The target was a PIN domain-containing protein from Microcystis.

Target sequence: MTNTFICVDSSFIVRLTTVEPSVTMYSQLWQKWMTEENLVIAPTLLCYEVTNVFYRLKKAGQILETEAQTLLTEVLDLPIQFHGDHYLHYQAIEISQTLNLPATYDAHYLVLAQRFQANLYTSDKRLFNSVKSSLSWVHLVEV

Starting nanobody, numbered sequentially along the chain: DVQLVESGGGLVQPGGSLRLSCAASESIIYLFNIAWYRQGPGEQRELVAVISMWGKTRYADSVKGRFTISRDNAKNMVYLLMSNLRPEDTAVYYCNRLGGRPWGQGTQVTVSS

Predicted structure:
Amino acid sequence: MTNTFICVDSSFIVRLTTVEPSVTMYSQLWQKWMTEENLVIAPTLLCYEVTNVFYRLKKAGQILETEAQTLLTEVLDLPIQFHGDHYLHYQAIEISQTLNLPATYDAHYLVLAQRFQANLYTSDKRLFNSVKSSLSWVHLVEV
Amino acid sequence: DVQLVESGGGLVQPGGSLRLSCAASESIIYLFNIAWYRQGPGEQRELVAVISMWGKTRYADSVKGRFTISRDNAKNMVYLLMSNLRPEDTAVYYCNRLGGRPWGQGTQVTVSS
Repeated sequence: MTNTFICVDSSFIVRLTTVEPSVTMYSQLWQKWMTEENLVIAPTLLCYEVTNVFYRLKKAGQILETEAQTLLTEVLDLPIQFHGDHYLHYQAIEISQTLNLPATYDAHYLVLAQRFQANLYTSDKRLFNSVKSSLSWVHLVEV
Repeated sequence: DVQLVESGGGLVQPGGSLRLSCAASESIIYLFNIAWYRQGPGEQRELVAVISMWGKTRYADSVKGRFTISRDNAKNMVYLLMSNLRPEDTAVYYCNRLGGRPWGQGTQVTVSS
């Protein structure tokens, strides 16, 4: 059994659960990772971010309250190994300084992925563009 | 384009059973969380049942124990088996991915003696 690690951020997970049926690449990647028995990891920050996204979609009238609750449940039931150890936060400050990032939130995903030698998948163009010249293991997933 | 099309509605007596079908135009239904919704006369749209891409099922309290959602990946279909139907189950039923818009035409279910 291989122990290949894949890191995902909230932008990927939100897309995985909300894109229209004509957009299959998120689900296909996820199914590939599951079939290959990859271990998906993320910082606990992902859960906070996803909760806020579905709440805002509901407040904006784009989804029903029951849909927001069910989508959140679906994300929380995904087989993601969450990390939130003390040291992760110090590493996030360090990489943010090294890469001259404007904030440390994204850095938590970067340092966790680096710790596990994982590829990080994101649909956040801003994150990808900020690190693409330095971090070859960060991948942009777009429609 | 990929479309989800509902079928199987009809007129049924109270206590009866009916199976609704949700067919995808392409072999992709296993990639999504698929939901059944309904909208009764003068009512808001209601989420009825969900089957996740992993096969886990969830139900509205109003239908638990009476409705069963299932998936047949070989046929590219999702089904809603409705048992012990009541007049309040009368509605147009829709399938879509969870949270998806717009909804299709739906299929009418009428529970009446």

The structures and binding effects described here, however plausible, are predictions and were never measured.

The first mutant, I28V, was predicted to be beneficial for binding relative to the starting design. Ile28, in the binder's CDR1, had only grazed the target's Pro21 and Thr24, and valine, shorter by a carbon, made no steady contact with the target at all. The contacts therefore did not explain the gain. I28V was carried forward as the best design so far.

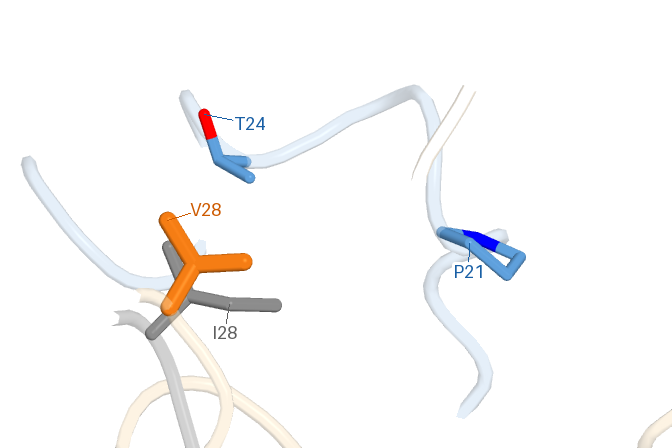
I28V beside the target's Pro21 and Thr24, with the old side chain in gray, the new one in orange and target residues in blue. These views use one predicted model apiece and draw its polar contacts as dashes; the text follows the consensus of the predictions, so the two can differ.

G99H rendered the binder far less sticky toward the target in the prediction. Gly99, in CDR3, had made a backbone hydrogen bond to the target's Glu67, whereas with histidine the binder could not be placed with any confidence. Perhaps there was no room for a ring so close to the target helix, though an uncertain structure could not establish that. Glycine stayed.

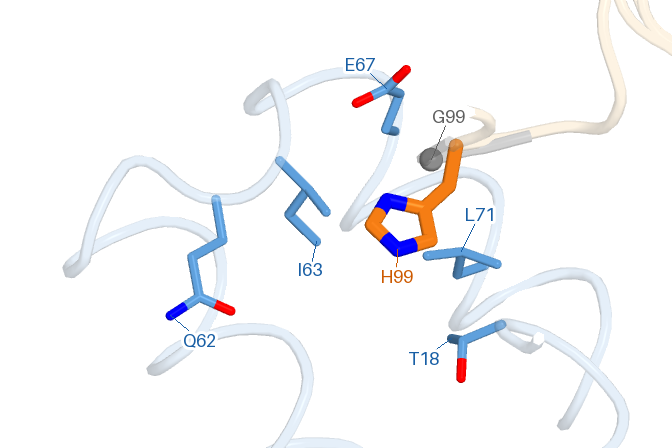
G99H with the target's Thr18, Gln62, Ile63, Glu67 and Leu71.

The bottom line on W54F+G99A was improved predicted binding. In CDR2, Phe54 lay against the target's Trp30 and Leu78 just as tryptophan had, so a smaller aromatic ring could still cover this hydrophobic patch. In CDR3, Ala99 rested against the target's Glu67 in place of glycine's backbone hydrogen bond, and the binder's Arg97 gained a salt bridge to the target's Glu20. Neither swap could be credited alone, and both went into the best design so far.

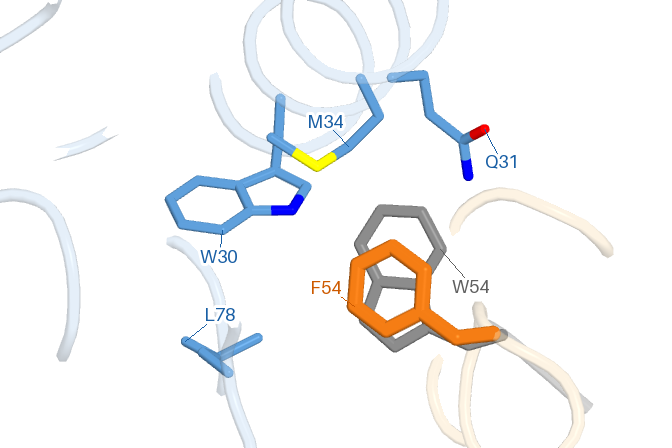
W54F with the target's Trp30, Gln31, Met34 and Leu78.

F32L was likely to benefit binding compared with that design. Phe32, in CDR1, had leaned on the target's Pro21, and leucine reached both Pro21 and Val19. Around it, the binder's Val28 now met the target's Thr24, Asn33 hydrogen-bonded to the backbone of the target's Thr17, and Met53 picked up the target's Ser27, although Arg97 lost its hydrogen bond to the target's Val19 backbone. I would infer that a branched aliphatic side chain fitted this nonpolar stretch of target loop better than a flat ring, letting its neighbors settle in. F32L joined the earlier swaps in the best design so far.

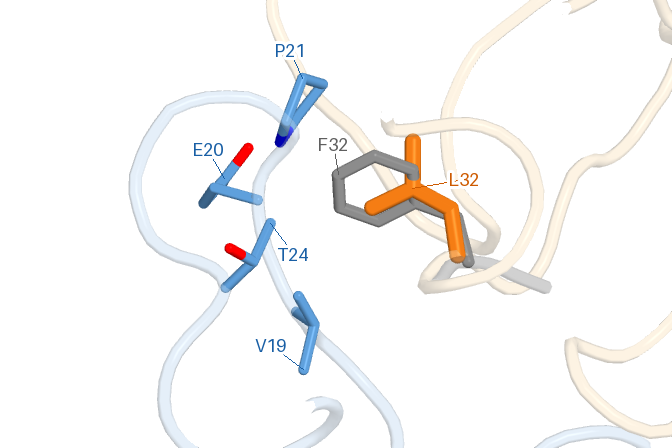
F32L with the target's Val19, Glu20, Pro21 and Thr24.

L31Y left the modelled binder about as sticky as before. Leu31, in CDR1, sat against the target's Thr24, Ser27 and Gln28 and made a backbone hydrogen bond to Ser27. Tyrosine preserved all of this and extended to the target's Gln31. This polar helix face seemed to accept either side chain, with little reward for the extra reach, and leucine was retained.

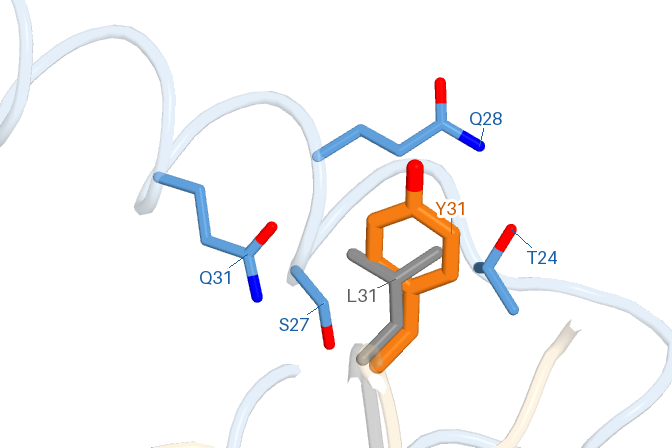
L31Y with the target's Thr24, Ser27, Gln28 and Gln31.

For V50I, the verdict was poorer predicted binding. Val50, in CDR2, only brushed the target's Thr70 in the best design so far. Isoleucine pressed against it more fully, but the binder's Val28 came away from the target's Thr24. The added carbon may have nudged the binder out of position, so that a closer contact here cost one elsewhere. The swap was dropped.

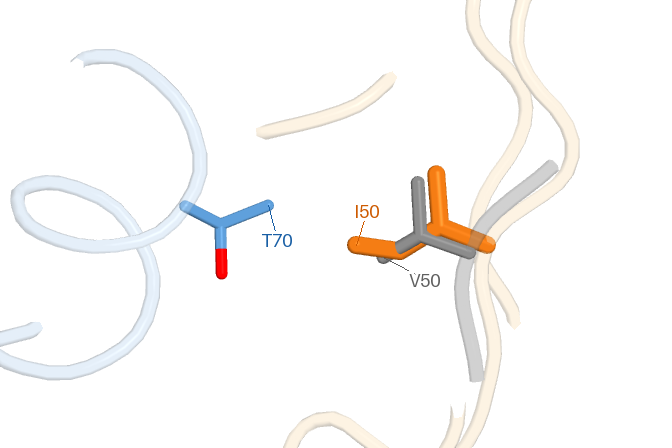
V50I beside the target's Thr70.

Y30L+K56H was expected to be detrimental relative to the best design so far. Tyr30, in CDR1, had lain against the target's Gln31 and hydrogen-bonded to it through the backbone, while leucine scarcely reached it. Lys56, in CDR2, had formed a salt bridge with the target's Asp77, but histidine, shorter and mostly uncharged, merely skimmed Glu74 and Asp77. Either loss could have been responsible, and neither swap was kept.

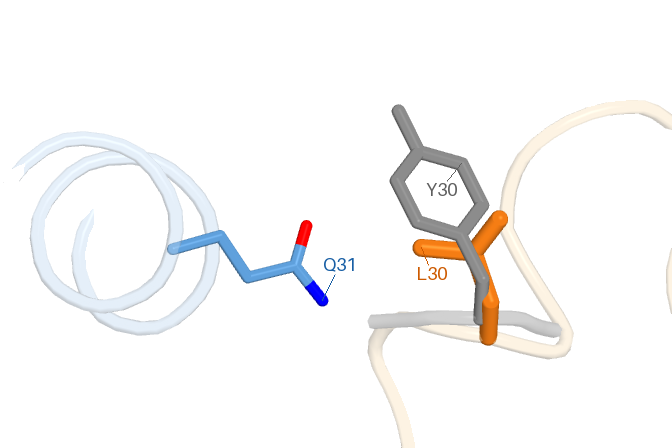
Y30L beside the target's Gln31.

L98V made the binder much less sticky in the prediction. Leu98, in CDR3, was seated on Thr70 and Leu71 of a target helix. Valine still touched both, and the contact between the binder's Val28 and the target's Thr24 disappeared. With the local partners unchanged, so large a drop suggested a matter of fit: valine is shorter and branches next to the backbone, and may have filled the space poorly. Leucine stayed.

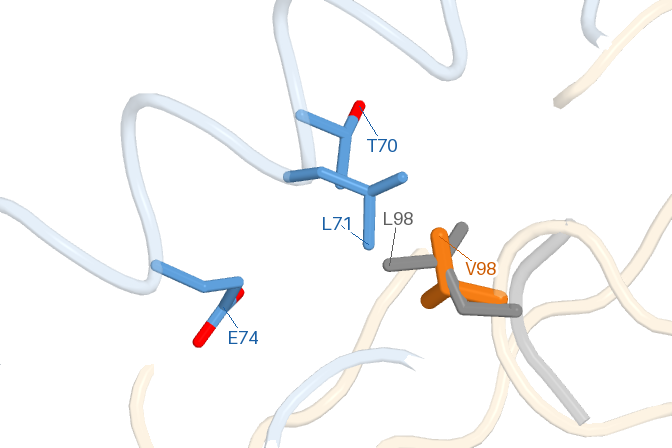
L98V with the target's Thr70, Leu71 and Glu74.

S52T+A99G came down to weaker predicted binding. In CDR2, Ser52 had been at the edge of contact with the target's Glu74, and threonine now lay against it. In CDR3, the return to glycine gave up alanine's packing against the target's Glu67 and restored the backbone hydrogen bond. The binder's Val28 again lost the target's Thr24. Crowding at position 52 and the missing methyl at 99 were both plausible causes, and the pair was discarded.

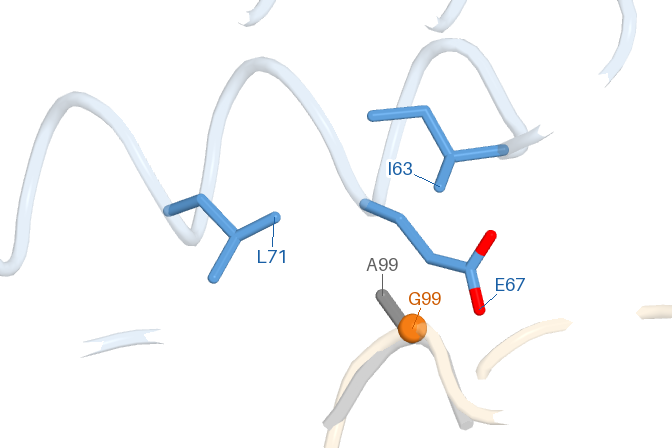
A99G with the target's Ile63, Glu67 and Leu71.

Y30D was likely neutral for binding, set against the best design so far. Aspartate gave up the tyrosine's packing on the target's Gln31 but held on to the backbone hydrogen bond. Since a small acid could stand in for a large aromatic, the ring at this CDR1 position apparently contributed little. With nothing gained, Tyr30 remained.

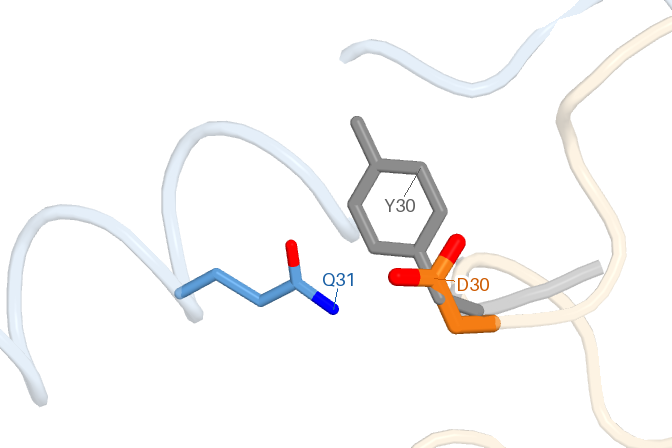
Y30D beside the target's Gln31.

L98I rendered the computed binder less sticky. Like leucine, isoleucine rested on the target's Thr70 and Leu71. The binder's neighboring Ala99 gained a contact with the target's Ile63, while Val28 lost the target's Thr24. Isoleucine matches leucine in size but shares valine's branch next to the backbone. Its penalty was milder than valine's, which suggested that both volume and shape mattered at this CDR3 position. Leu98 was kept.

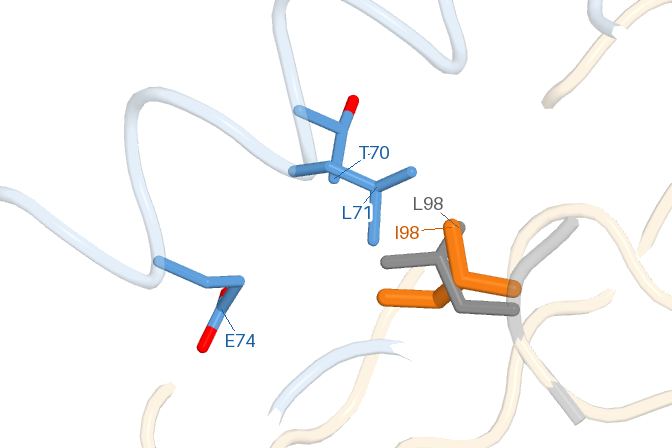
L98I with the target's Thr70, Leu71 and Glu74.

The upshot of V28Y+R58H was far poorer predicted binding. In CDR1, Tyr28 lay on the target's Pro21 instead of Thr24, and the nearby Tyr30 lost its backbone hydrogen bond to the target's Gln31. In CDR2, Arg58 made only glancing contact with the target's Thr70 and Thr73 in the best design so far, whereas histidine leaned on Thr70 and hydrogen-bonded to Glu74. Those new contacts did not compensate. The bulky tyrosine may have displaced CDR1, or removing a positive charge near an acidic helix may have hurt, and the two could not be separated. Both swaps were set aside.

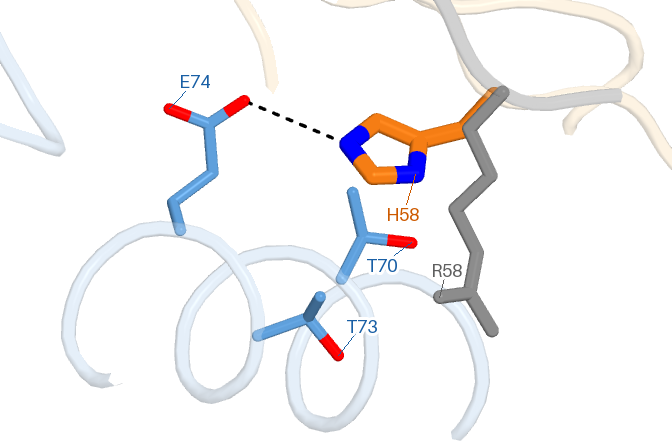
R58H with the target's Thr70, Thr73 and Glu74.

M53F+A99G was predicted to be strongly detrimental compared with the best design so far. Met53, in CDR2, had spanned the target's Leu16 and Ser27, and phenylalanine kept Leu16 but traded Ser27 for Trp30. Gly99 hardly reached the target's Ile63 and Glu67, and this time did not recover its backbone hydrogen bond. A rigid ring may have fitted less well than flexible methionine, but the accompanying glycine prevented any firm assignment of blame. Neither swap was adopted.

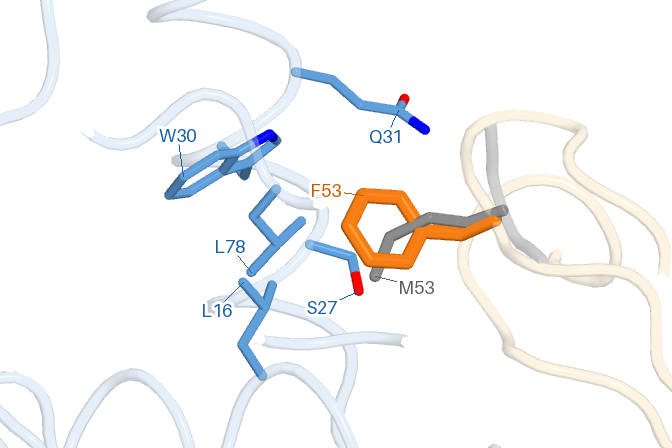
M53F with the target's Leu16, Ser27, Trp30, Gln31 and Leu78.

R97M left the binder less sticky by prediction. Arg97, in CDR3, had lain along the target's Thr18 and Glu20 and formed a salt bridge with the latter. Methionine touched Glu20 and Pro21 but had no charge to pair with the carboxylate. Farther off, the binder's Val28 and Met53 lost the target's Thr24 and Ser27, respectively. The arginine probably helped hold the binder against this target loop, and it was retained.

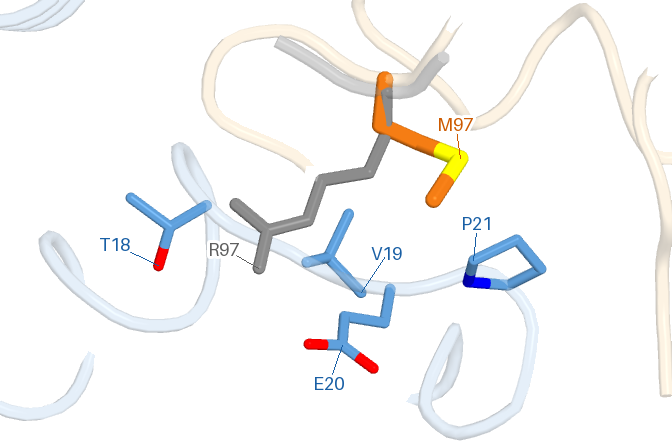
R97M with the target's Thr18, Val19, Glu20 and Pro21.

The bottom line on Y30A was essentially unchanged predicted binding. Alanine, like aspartate, shed the packing against the target's Gln31 while preserving the backbone hydrogen bond. This supported the idea that the main chain did the useful work at binder position 30. Leucine had lost that bond, though in the company of another swap. The best design so far kept its tyrosine.

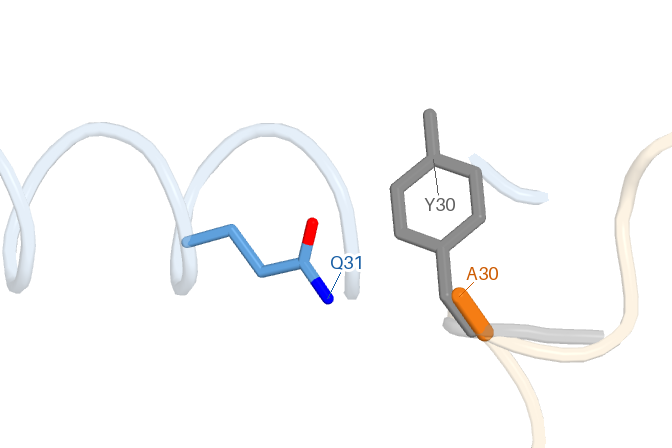
Y30A beside the target's Gln31.

The best design overall was I28V+F32L+W54F+G99A, predicted to bind far better than the starting nanobody, with a confidently modelled interface.

Its sequence: DVQLVESGGGLVQPGGSLRLSCAASESVIYLLNIAWYRQGPGEQRELVAVISMFGKTRYADSVKGRFTISRDNAKNMVYLLMSNLRPEDTAVYYCNRLAGRPWGQGTQVTVSS

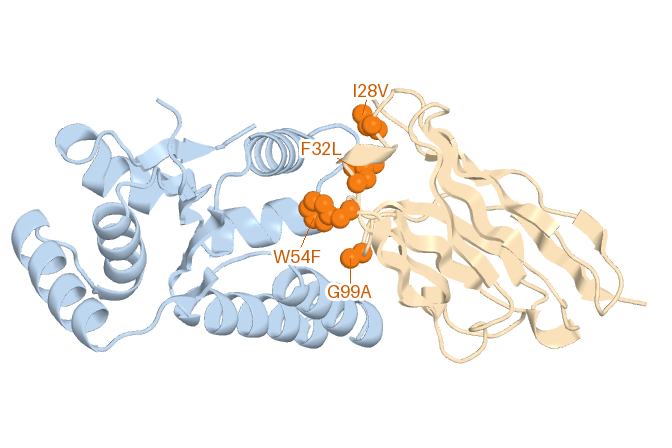
The whole final complex, with the target in pale blue, the binder in pale orange and the side chains that differ from the start as orange spheres.

Taken together, the predictions favored a binder that paired positive charges with the target's acidic residues and set modestly sized hydrophobic side chains between them. The binder's Arg97 paired with the target's Glu20, Lys56 with Asp77, and Arg101 with Glu67, which also accepted a hydrogen bond from framework Tyr37. Of these, only Arg97 was tested alone. The clearest shape preferences were for leucine at binder position 98, on the target's Thr70 and Leu71, and at 32, on Val19 and Pro21. Valine was preferred to isoleucine at both 28 and 50. Met53 against the target's Leu16, Phe54 against Trp30 and Leu78, and Ala99 against Glu67 belonged to the favored combination, although their individual contributions were not isolated.

The predictions were more permissive at binder position 31, which took leucine or tyrosine, and at 30, which took tyrosine, aspartate or alanine, all with their backbone hydrogen bonds to the target intact. They argued against branching next to the backbone at 98, a side chain as bulky as histidine at 99, extra bulk at 50 and losing the charge at 97. Added contacts alone were a poor guide, and the favored side chains appeared to be those that let all three loops sit on the target together.